Scientist: The residue that stands out on this target is a tryptophan, exposed on a helix and ringed by charged and polar neighbours. The target is a DUF309 domain-containing protein from unclassified Ignavibacteria, and the sequence may be only one domain of it. The binder is a 93-residue minibinder.
Target sequence: MSDDRFDRGIQEFNGGRYFECHDLLEDLWHDTRGRDRLFLQGLIQVSVGFYHFLNCNYKGAASQFTRGLGKLDGYRPSYHGLELDRFTTEVVHWLAMAEEGLRGSVPAFDESGIPKLQPQVPHVSEQTGSVSR
Starting binder, our first reference: SEEVREKVKIYGSLYLMLKAEYYEKILDVDEEMEEILNSPEGKSPEGLARLRELEEEVERLKKEMKRDASKIVKIMIEDIGKAIIKDIKEANS

Predicted starting complex, target first:
Amino acid sequence: MSDDRFDRGIQEFNGGRYFECHDLLEDLWHDTRGRDRLFLQGLIQVSVGFYHFLNCNYKGAASQFTRGLGKLDGYRPSYHGLELDRFTTEVVHWLAMAEEGLRGSVPAFDESGIPKLQPQVPHVSEQTGSVSR
Amino acid sequence: SEEVREKVKIYGSLYLMLKAEYYEKILDVDEEMEEILNSPEGKSPEGLARLRELEEEVERLKKEMKRDASKIVKIMIEDIGKAIIKDIKEANS
């Protein structure tokens, strides 16, 4: 994706602004076709899932996480420069928590544990250490 | 104010919940399009015609979604506007 709306949407997602992420990516989705449109839809649904989760709508969160993960599965391990294998694995954990909430068990969570959409990592021999922070 | 912040959360949730119904319908259509694109029929005249029909269906659903979501935004603006006026009066007391 070489569209500024894609990068801005990812920034909103990583900033915890899931409603804004969905809005930006939906705007791009209107102008997109083919495989990229389905990919964007998957990202939008995960973002909406987190919005619902954080508003304690666990039914909506579970529904959107399930549909979004289903779409993104076909784009693993990475697509358009985004690492998706670890990302989707982490979203599965959040889906499980939403399902607990749907069953009446208040999920225990830390918002800082919500996964970020990060660049795909280079080949292992070129990998930089994550501890450089 | 707390009342205004709470209303924003409520209307945001309603807005997305309404759109979720449309997204589920659009997802079903997108899945059919993906199946056609990944099949031998995807390059045939019949497959291309079906893909166009499905794209038109997605566009219709998106228009309906936007129309219905705009009704929620209109109600939100009216309701939050009343709450803001109330907050201003209380803040000036």

Colleague: That tryptophan is target Trp29. In the starting model, binder Ile26 on helix 1 rests against it. Nearby on the same helix, Leu16 meets Phe19, His22, Val48 and Tyr51, while Lys19 and Tyr23 both engage Glu26. Helix 2 contributes Lys62, beside His30. Keep in mind that every structure and every binding effect we discuss is a computer prediction; no experiment stands behind any of it.

Scientist: Start at the tryptophan, then. I26F swaps the binder isoleucine that covers Trp29 for a phenylalanine. Pick the right word for the variant's predicted binding: stronger or weaker?

Colleague: Weaker, by prediction, so the reference stays. The model gives no trustworthy placement for Phe26, so the contacts can't explain the loss. One possibility is that the larger aromatic ring suits this spot less well than isoleucine.

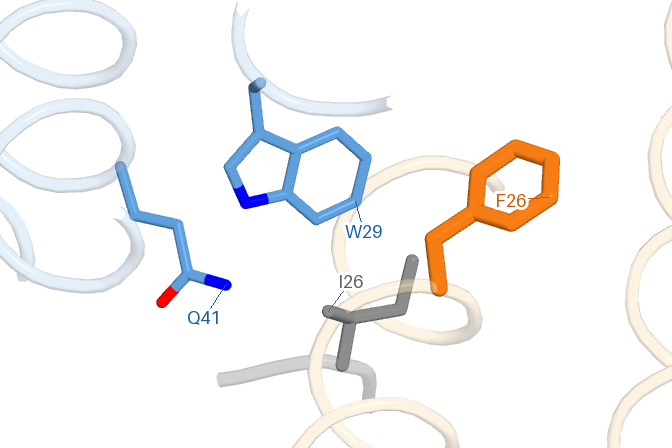
I26F, with the old side chain in gray, the new one in orange and target residues Trp29 and Gln41 in blue. The close-ups each come from a single predicted structure, whose polar contacts are dashed; the text counts only contacts that most of the models share.

Scientist: The next variant carries two substitutions on helix 1, L27R and D30R. Leu27 packs against target Gln41 and Lys71, and Asp30 just grazes Arg37. What consequence does the pair have for predicted binding?

Colleague: Binding is predicted to become much weaker, and the reference is unchanged. Neither arginine settles into a reliable pose. The likely problem is charge: the target already presents Lys71 and Arg37 here, and two more positive groups would be repelled. The predictions don't separate the two substitutions.

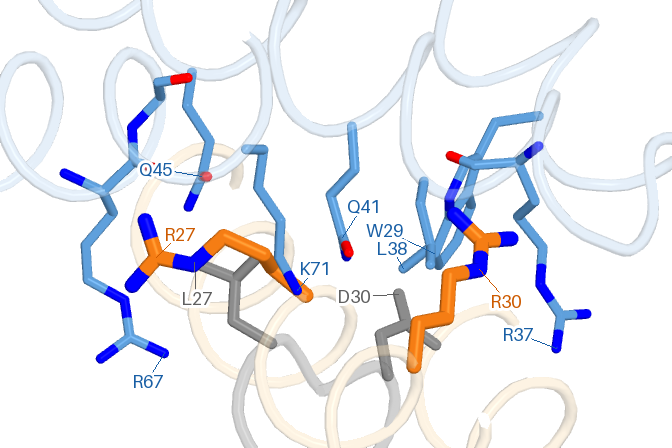
L27R and D30R, laid onto the earlier design's pose, with target residues Trp29, Arg37, Leu38, Gln41, Gln45, Arg67, Gly68 and Lys71.

Scientist: Now K19L. Lys19 hydrogen-bonds to target His22 and forms a salt bridge with Glu26. How would you characterise the impact on the modelled bound state?

Colleague: It is predicted to be destabilised, and we keep the reference. Leu19 has no dependable pose, but leucine has neither charge nor hydrogen-bonding groups in its side chain, so it can't replace what lysine gives to Glu26 and His22. That is probably the cost.

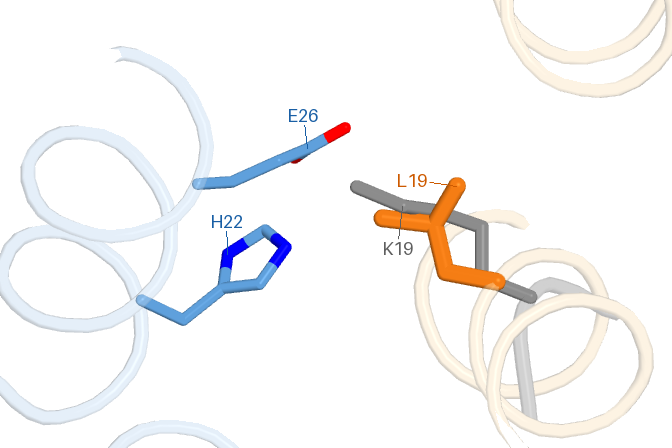
K19L, with target residues His22 and Glu26.

Scientist: Another pair: D30I and E34D. Asp30 brushes Arg37, and Glu34, further along helix 1, has no lasting contact with the target. If we make both, do we lose predicted affinity?

Colleague: Yes, affinity is predicted to fall, so neither is carried forward. Both new side chains are placed without confidence. Isoleucine removes a negative charge close to Arg37, which may be the reason, but the two substitutions were only modelled together.

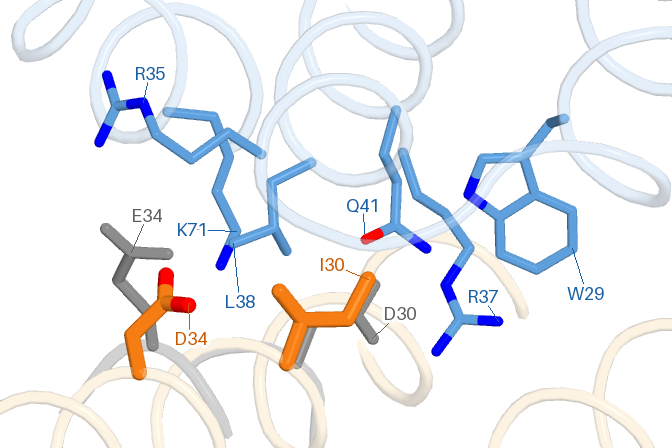
D30I and E34D, laid onto the earlier design's pose, with target residues Trp29, Arg35, Arg37, Leu38, Gln41 and Lys71.

Scientist: Quick sanity check on I26T with E31D: predicted gain, loss, or wash? Ile26 is the residue against Trp29, and Glu31 has no steady partner on the target.

Colleague: A large predicted loss; the reference holds. The model can't place either new residue reliably. Threonine is smaller and more polar than isoleucine, so it probably offers Trp29 a poorer greasy surface. E31D came along with it, so the blame isn't strictly assigned.

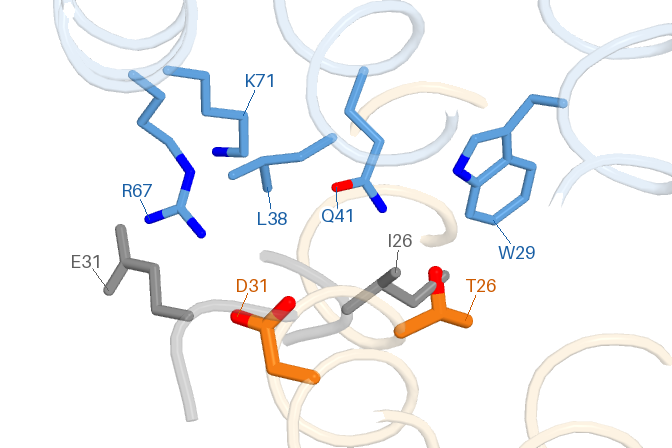
I26T and E31D, with target residues Trp29, Leu38, Gln41, Arg67 and Lys71.

Scientist: Over to helix 2, with E55D. In the reference, Glu55 makes no settled contact. Stronger or weaker predicted binding?

Colleague: Neither; the two are predicted to be about equal, and the reference is retained. Asp55 does form a salt bridge with target Arg33, which sits in a loop. The contacts don't say why that brings no benefit, though a single surface charge pair often adds little.

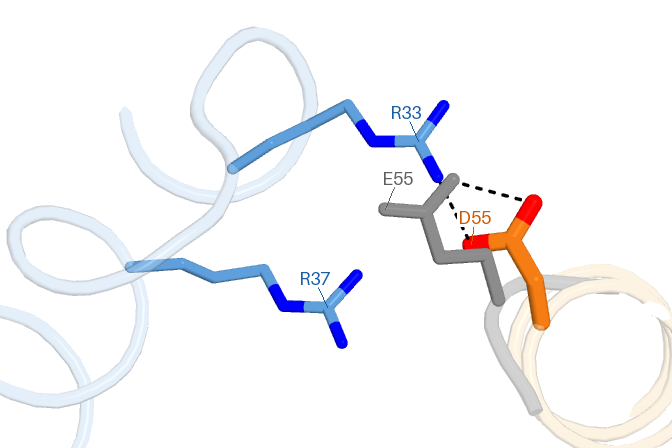
E55D, with target residues Arg33 and Arg37.

Scientist: Next, G12M on helix 1 together with K62Y on helix 2. Gly12 only skims Phe19 and Tyr51. Lys62 lies against His30 but close to Arg37, which has the same charge. What consequence do they have for predicted binding?

Colleague: Binding is predicted to become much stronger, and this variant is the new reference. Met12 now packs on Phe19 and Tyr51, and Tyr62 covers both Trp29 and His30. Elsewhere, Glu59 gains a hydrogen bond to His30, Lys66 a salt bridge with Glu26, and the backbone of Tyr23 a hydrogen bond to Gln41, while Leu27 loses its packing on Gln41. A likely reason is more nonpolar and aromatic contact, with one fewer positive charge near Arg37. How the credit divides is unknown.

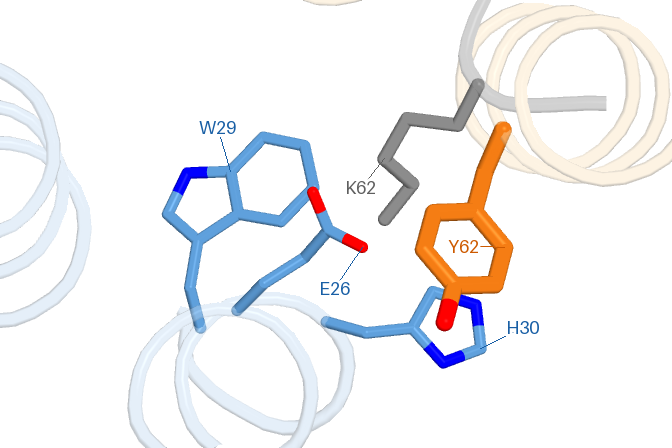
K62Y, with target residues Glu26, Trp29 and His30.

Scientist: From that reference, L16F. Leu16 sits in the middle of a cluster made by Phe19, His22, Val48, Tyr51 and His52. What does the substitution do to the modelled bound state?

Colleague: It is predicted to be stabilised, and L16F becomes part of the reference. Phe16 touches the same five target residues. Around it, Lys9 now packs on Asn57, Lys19 on Glu26 and Ala20 on Arg67, though Glu24 lets go of Arg67. Since the direct partners are the same, the gain probably reflects a larger aromatic side chain among largely aromatic neighbours.

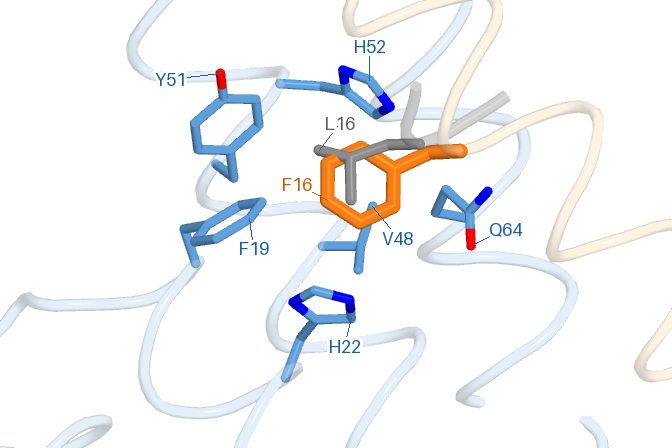
L16F, with target residues Phe19, His22, Val48, Tyr51, His52 and Gln64.

Scientist: Suppose we put leucine back with F16L and add Y23R. Phe16 fills the cluster just described. Tyr23 hydrogen-bonds to Glu26 and packs on Glu26, Trp29, Gln41, Ile44 and Gln45. Do we lose predicted affinity?

Colleague: Yes, it is predicted to fall, and the reference stays put. Leu16 keeps all five neighbours. Arg23 makes a salt bridge with Glu26, a hydrogen bond to Gln41 and packing on Trp29 and Gln41, but it no longer covers Ile44 or Gln45. The salt bridge apparently doesn't repay the lost packing, though with two substitutions that remains a guess.

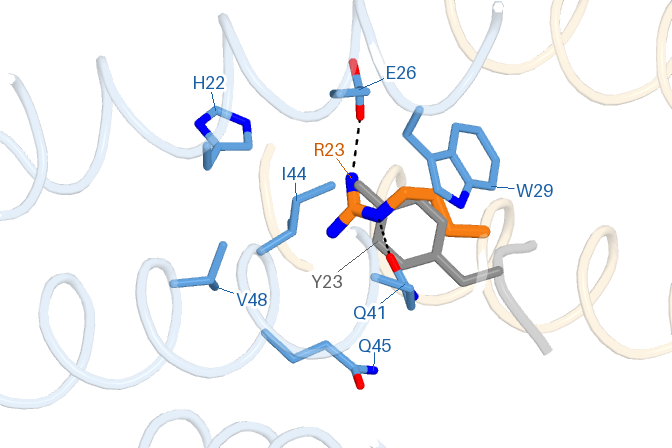
Y23R, with target residues His22, Glu26, Trp29, Gln41, Ile44, Gln45 and Val48.

Scientist: I26P and Y62L together touch both sides of the tryptophan: Ile26 packs on Trp29, and Tyr62 on Trp29 and His30. Predicted gain, loss, or wash?

Colleague: Loss, and a large one by prediction, so we go back to the reference. Oddly, Pro26 still packs on Trp29, and Leu62 still reaches Trp29 and His30. What disappears is around Glu26: the packing of Lys19 and the salt bridge from Lys66. Proline tends to disrupt helices, so strain in helix 1 is a plausible cause, but Y62L can't be cleared.

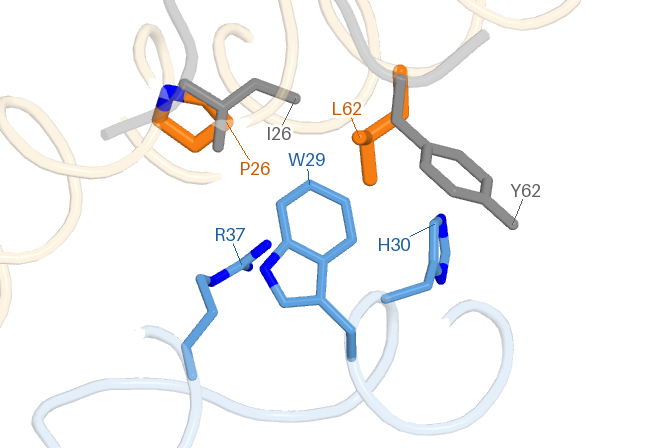
Y62L and I26P, with target residues Trp29, His30 and Arg37.

Scientist: A20L with K66Y, then. Ala20 packs on Arg67, and Lys66 on helix 2 forms a salt bridge with Glu26. Is the predicted binding stronger or weaker?

Colleague: Weaker, according to the model, and the reference is kept. Leu20 still packs on Arg67, but Tyr66 finds no steady partner. Tyr23 also loses Gln45, and binder Met65 loses Glu26. The missing positive charge opposite Glu26 is the simplest explanation, unproven while the two are paired.

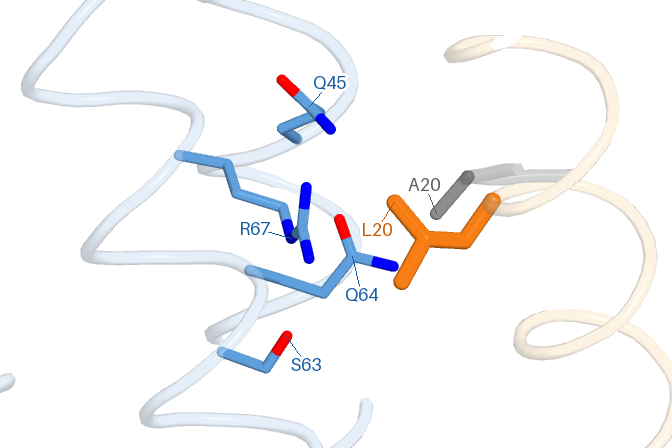
A20L, with target residues Gln45, Ser63, Gln64 and Arg67.

Scientist: D30E and Y62K next. Asp30 now packs on Arg37 and makes a salt bridge with it, and Tyr62 is on Trp29 and His30. What consequence for predicted binding?

Colleague: It is predicted to become much weaker; neither substitution is adopted. Glu30 preserves both interactions with Arg37. Lys62 still packs on Trp29 and His30 and its side chain hydrogen-bonds to the backbone of His30, but its charge now lies near Arg33 and Arg37. Contacts from Glu59, Met65 and Lys66 are lost as well. Repulsion at position 62 seems the likelier culprit, as position 30 looks little changed.

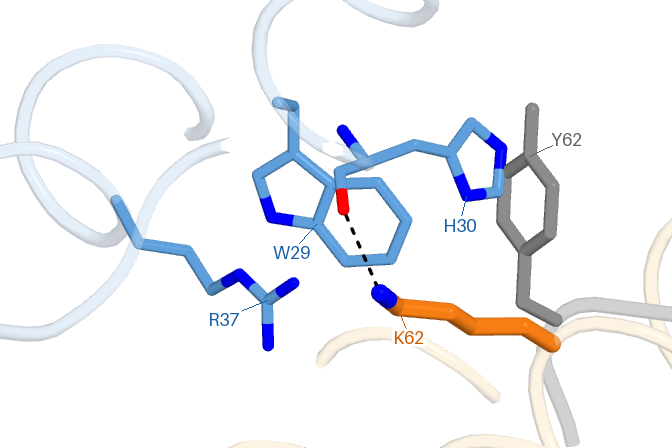
Y62K, with target residues Trp29, His30 and Arg37.

Scientist: Now two helix 1 residues without any steady target contact, Val8 and Met17, changed by V8H and M17E. How is the modelled bound state affected?

Colleague: It is predicted to be stabilised, and this variant takes over as the reference. His8 hydrogen-bonds to Tyr51. Glu17 hydrogen-bonds to Ser63 and Gln64 and forms a salt bridge with Arg67. Lys9 also packs on Cys56, and its backbone hydrogen-bonds to Asn57. In exchange, Met12 leaves Phe19 and Tyr23 no longer packs on Glu26. Polar side chains probably pay here because the target offers polar and charged partners. The two shares can't be told apart.

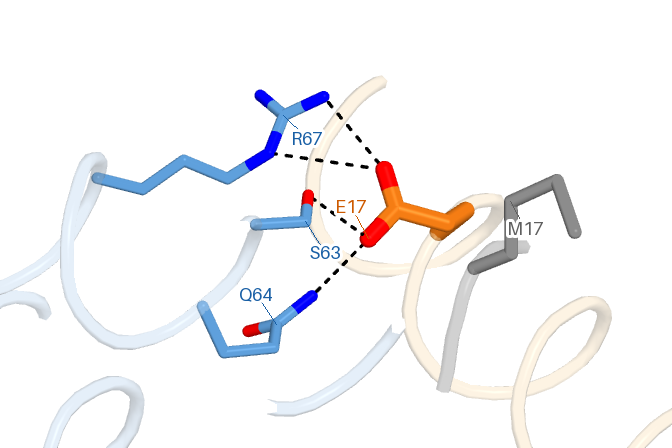
M17E, with target residues Ser63, Gln64 and Arg67.

Scientist: Y23E plus Y62K takes away two tyrosines. Tyr23 hydrogen-bonds to Glu26 and packs on Trp29, Gln41, Ile44 and Gln45; Tyr62 packs on Trp29 and His30. Do we lose predicted affinity?

Colleague: Yes, the prediction is a fall, and the reference remains. Glu23 keeps Trp29 and Gln41 but faces Glu26, another negative charge. Lys62 holds on to His30, drops Trp29 and sits near positive Arg37. His8, Lys19 and Glu59 each lose a contact too, although Leu27 picks up Arg37. Like charges facing each other at both sites are a reasonable explanation for the pair.

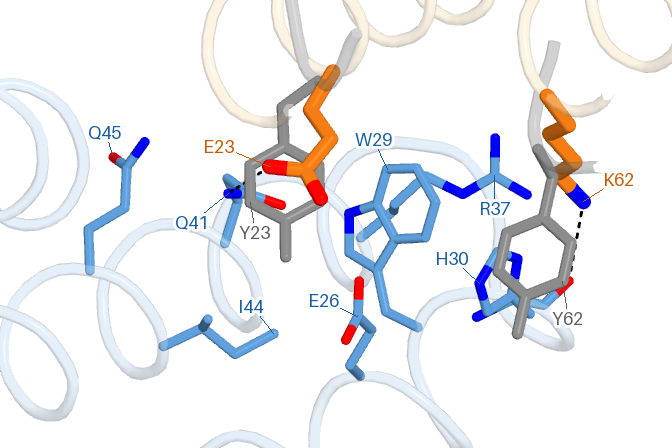
Y23E and Y62K, with target residues Glu26, Trp29, His30, Arg37, Gln41, Ile44 and Gln45.

Scientist: Quick check on V58Q, on helix 2, where Val58 scarcely meets Arg37. Predicted gain, loss, or wash?

Colleague: A wash in the predictions, so valine stays in the reference. Gln58 does hydrogen-bond to Arg37, and Tyr23 packs on Glu26 again. The contacts alone would suggest a small benefit, and they don't explain why none appears.

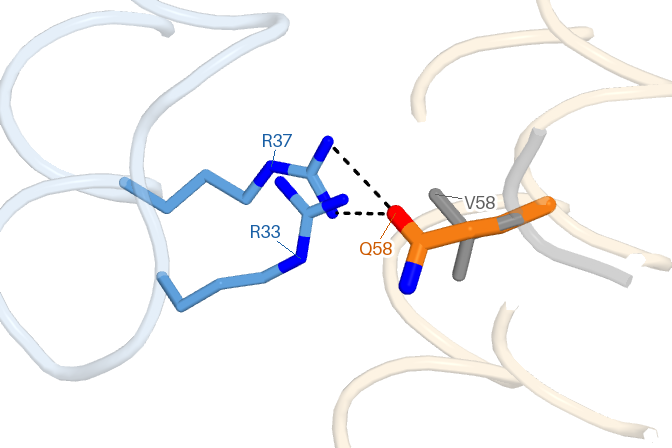
V58Q, with target residues Arg33 and Arg37.

Scientist: F16L again, this time alone. Phe16 still packs on Phe19, His22, Val48, Tyr51 and His52. Stronger or weaker in the model?

Colleague: Weaker, as predicted binding goes, and Phe16 is kept. Leu16 touches the same five residues. Met12 and Tyr15 gain packing on Phe19, and Glu17 a hydrogen bond to His52, but His8 loses Tyr51 and Lys9 loses its side-chain contacts with Cys56. With nothing else altered, this isolates the position: leucine's smaller, non-aromatic side chain probably fills the cluster less well.

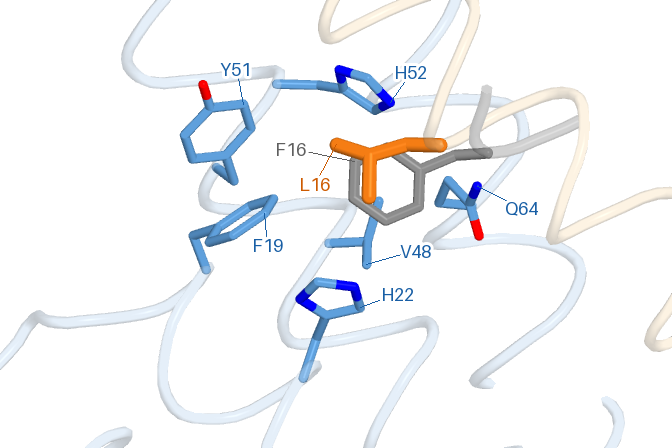
F16L, with target residues Phe19, His22, Val48, Tyr51, His52 and Gln64.

Scientist: And F16D, at the same spot with the same five neighbours to lose or keep? What consequence for predicted binding?

Colleague: Much weaker binding is predicted; the reference stands. Asp16 keeps only a hydrogen bond to His52. His8 and Met12 pick up some packing nearby, but Lys9 and Ser13 lose contacts with the Cys56 and Asn57 loop. A small charged group most likely can't replace a large nonpolar one in this cluster.

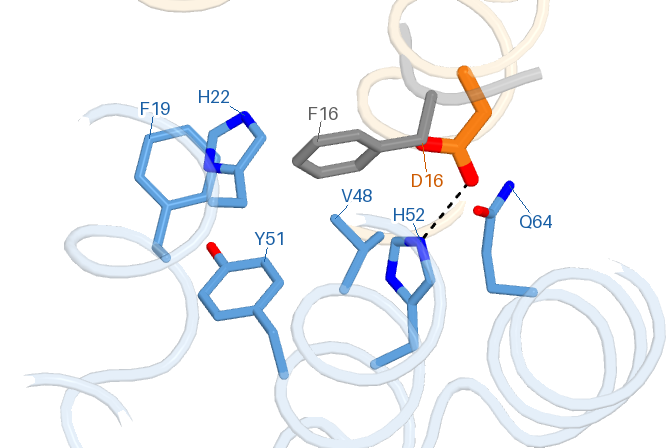
F16D, with target residues Phe19, His22, Val48, Tyr51, His52 and Gln64.

Scientist: E55D comes back, in a changed context: Glu55 now packs on Arg33 and forms a salt bridge with it. What happens to the modelled bound state?

Colleague: It is predicted to be essentially unaltered, and glutamate stays. Asp55 keeps the salt bridge but not the packing. Both side chains carry the same negative charge, which is probably what matters to Arg33.

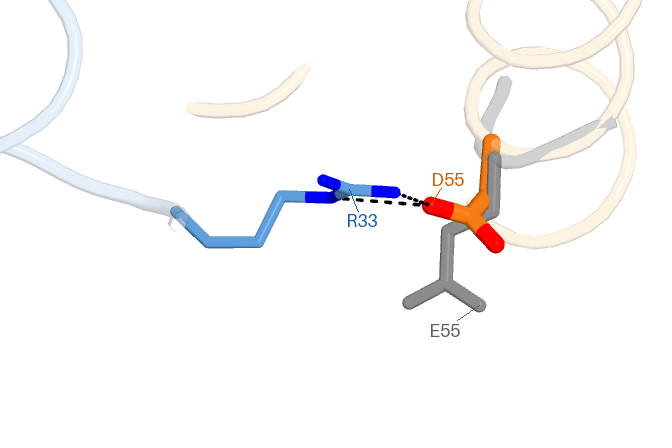
E55D, with target residue Arg33.

Scientist: Last, E24P with E55I. Glu24 forms a salt bridge with Lys71, and Glu55 is the partner of Arg33. Do we lose predicted affinity?

Colleague: Yes, a great deal by prediction, and the reference is not replaced. Neither Pro24 nor Ile55 has a steady target contact, so both salt bridges are gone. Glu17, Tyr23 and Leu27 each lose a contact as well, while Tyr15 gains Phe19 and Lys66 gains Asp23. Two lost charge pairs, perhaps with a proline disturbing helix 1, would fit, but the shares are unknown.

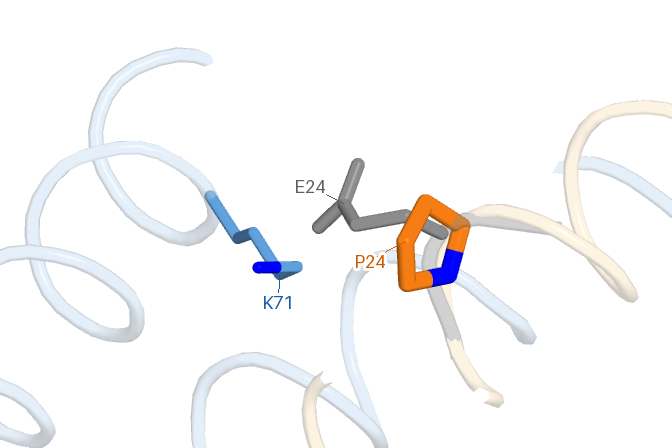
E24P, with target residue Lys71.

Scientist: So which design is left standing?

Colleague: The variant that brought in V8H and M17E. Relative to the start it carries V8H, G12M, L16F, M17E and K62Y, and it is predicted to bind far better than the starting design.
Final binder: SEEVREKHKIYMSLYFELKAEYYEKILDVDEEMEEILNSPEGKSPEGLARLRELEEEVERLYKEMKRDASKIVKIMIEDIGKAIIKDIKEANS

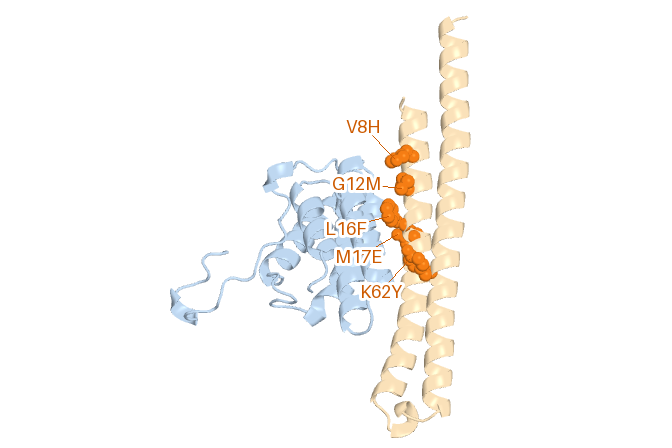
The whole final complex, target in pale blue and binder in pale orange, with the side chains that differ from the start as orange spheres.

Scientist: What does this target want from a binder, then?

Colleague: The predictions favor a nonpolar, aromatic centre with well-matched charges around it. Position 16 is the clearest case: phenylalanine beats leucine and aspartate among Phe19, His22, Val48, Tyr51 and His52. Against Trp29, they favor isoleucine at 26; phenylalanine alone is worse, and threonine and proline fail in company. Tyrosines at 23 and 62 look valuable, since every variant replacing either one does worse, though always alongside another substitution.

For charge, Lys19 suits Glu26 and His22, and losing it alone hurts. Lys66 seems to help at Glu26 too. Acidic residues fit the target's positive patches: Asp30 by Arg37, Glu17 by Arg67, Glu24 by Lys71, and either acid at 55 by Arg33. Of these, only the swap at 55 is tested alone. His8 arrives with Glu17, so its own worth is open, as is Met12's.

What to avoid is extra positive charge near Arg37 and Lys71, negative charge facing Glu26, a charged group in the Phe16 cluster and, more tentatively, proline within helix 1. And a new contact is no guarantee: V58Q gains a hydrogen bond, yet its predicted binding doesn't move.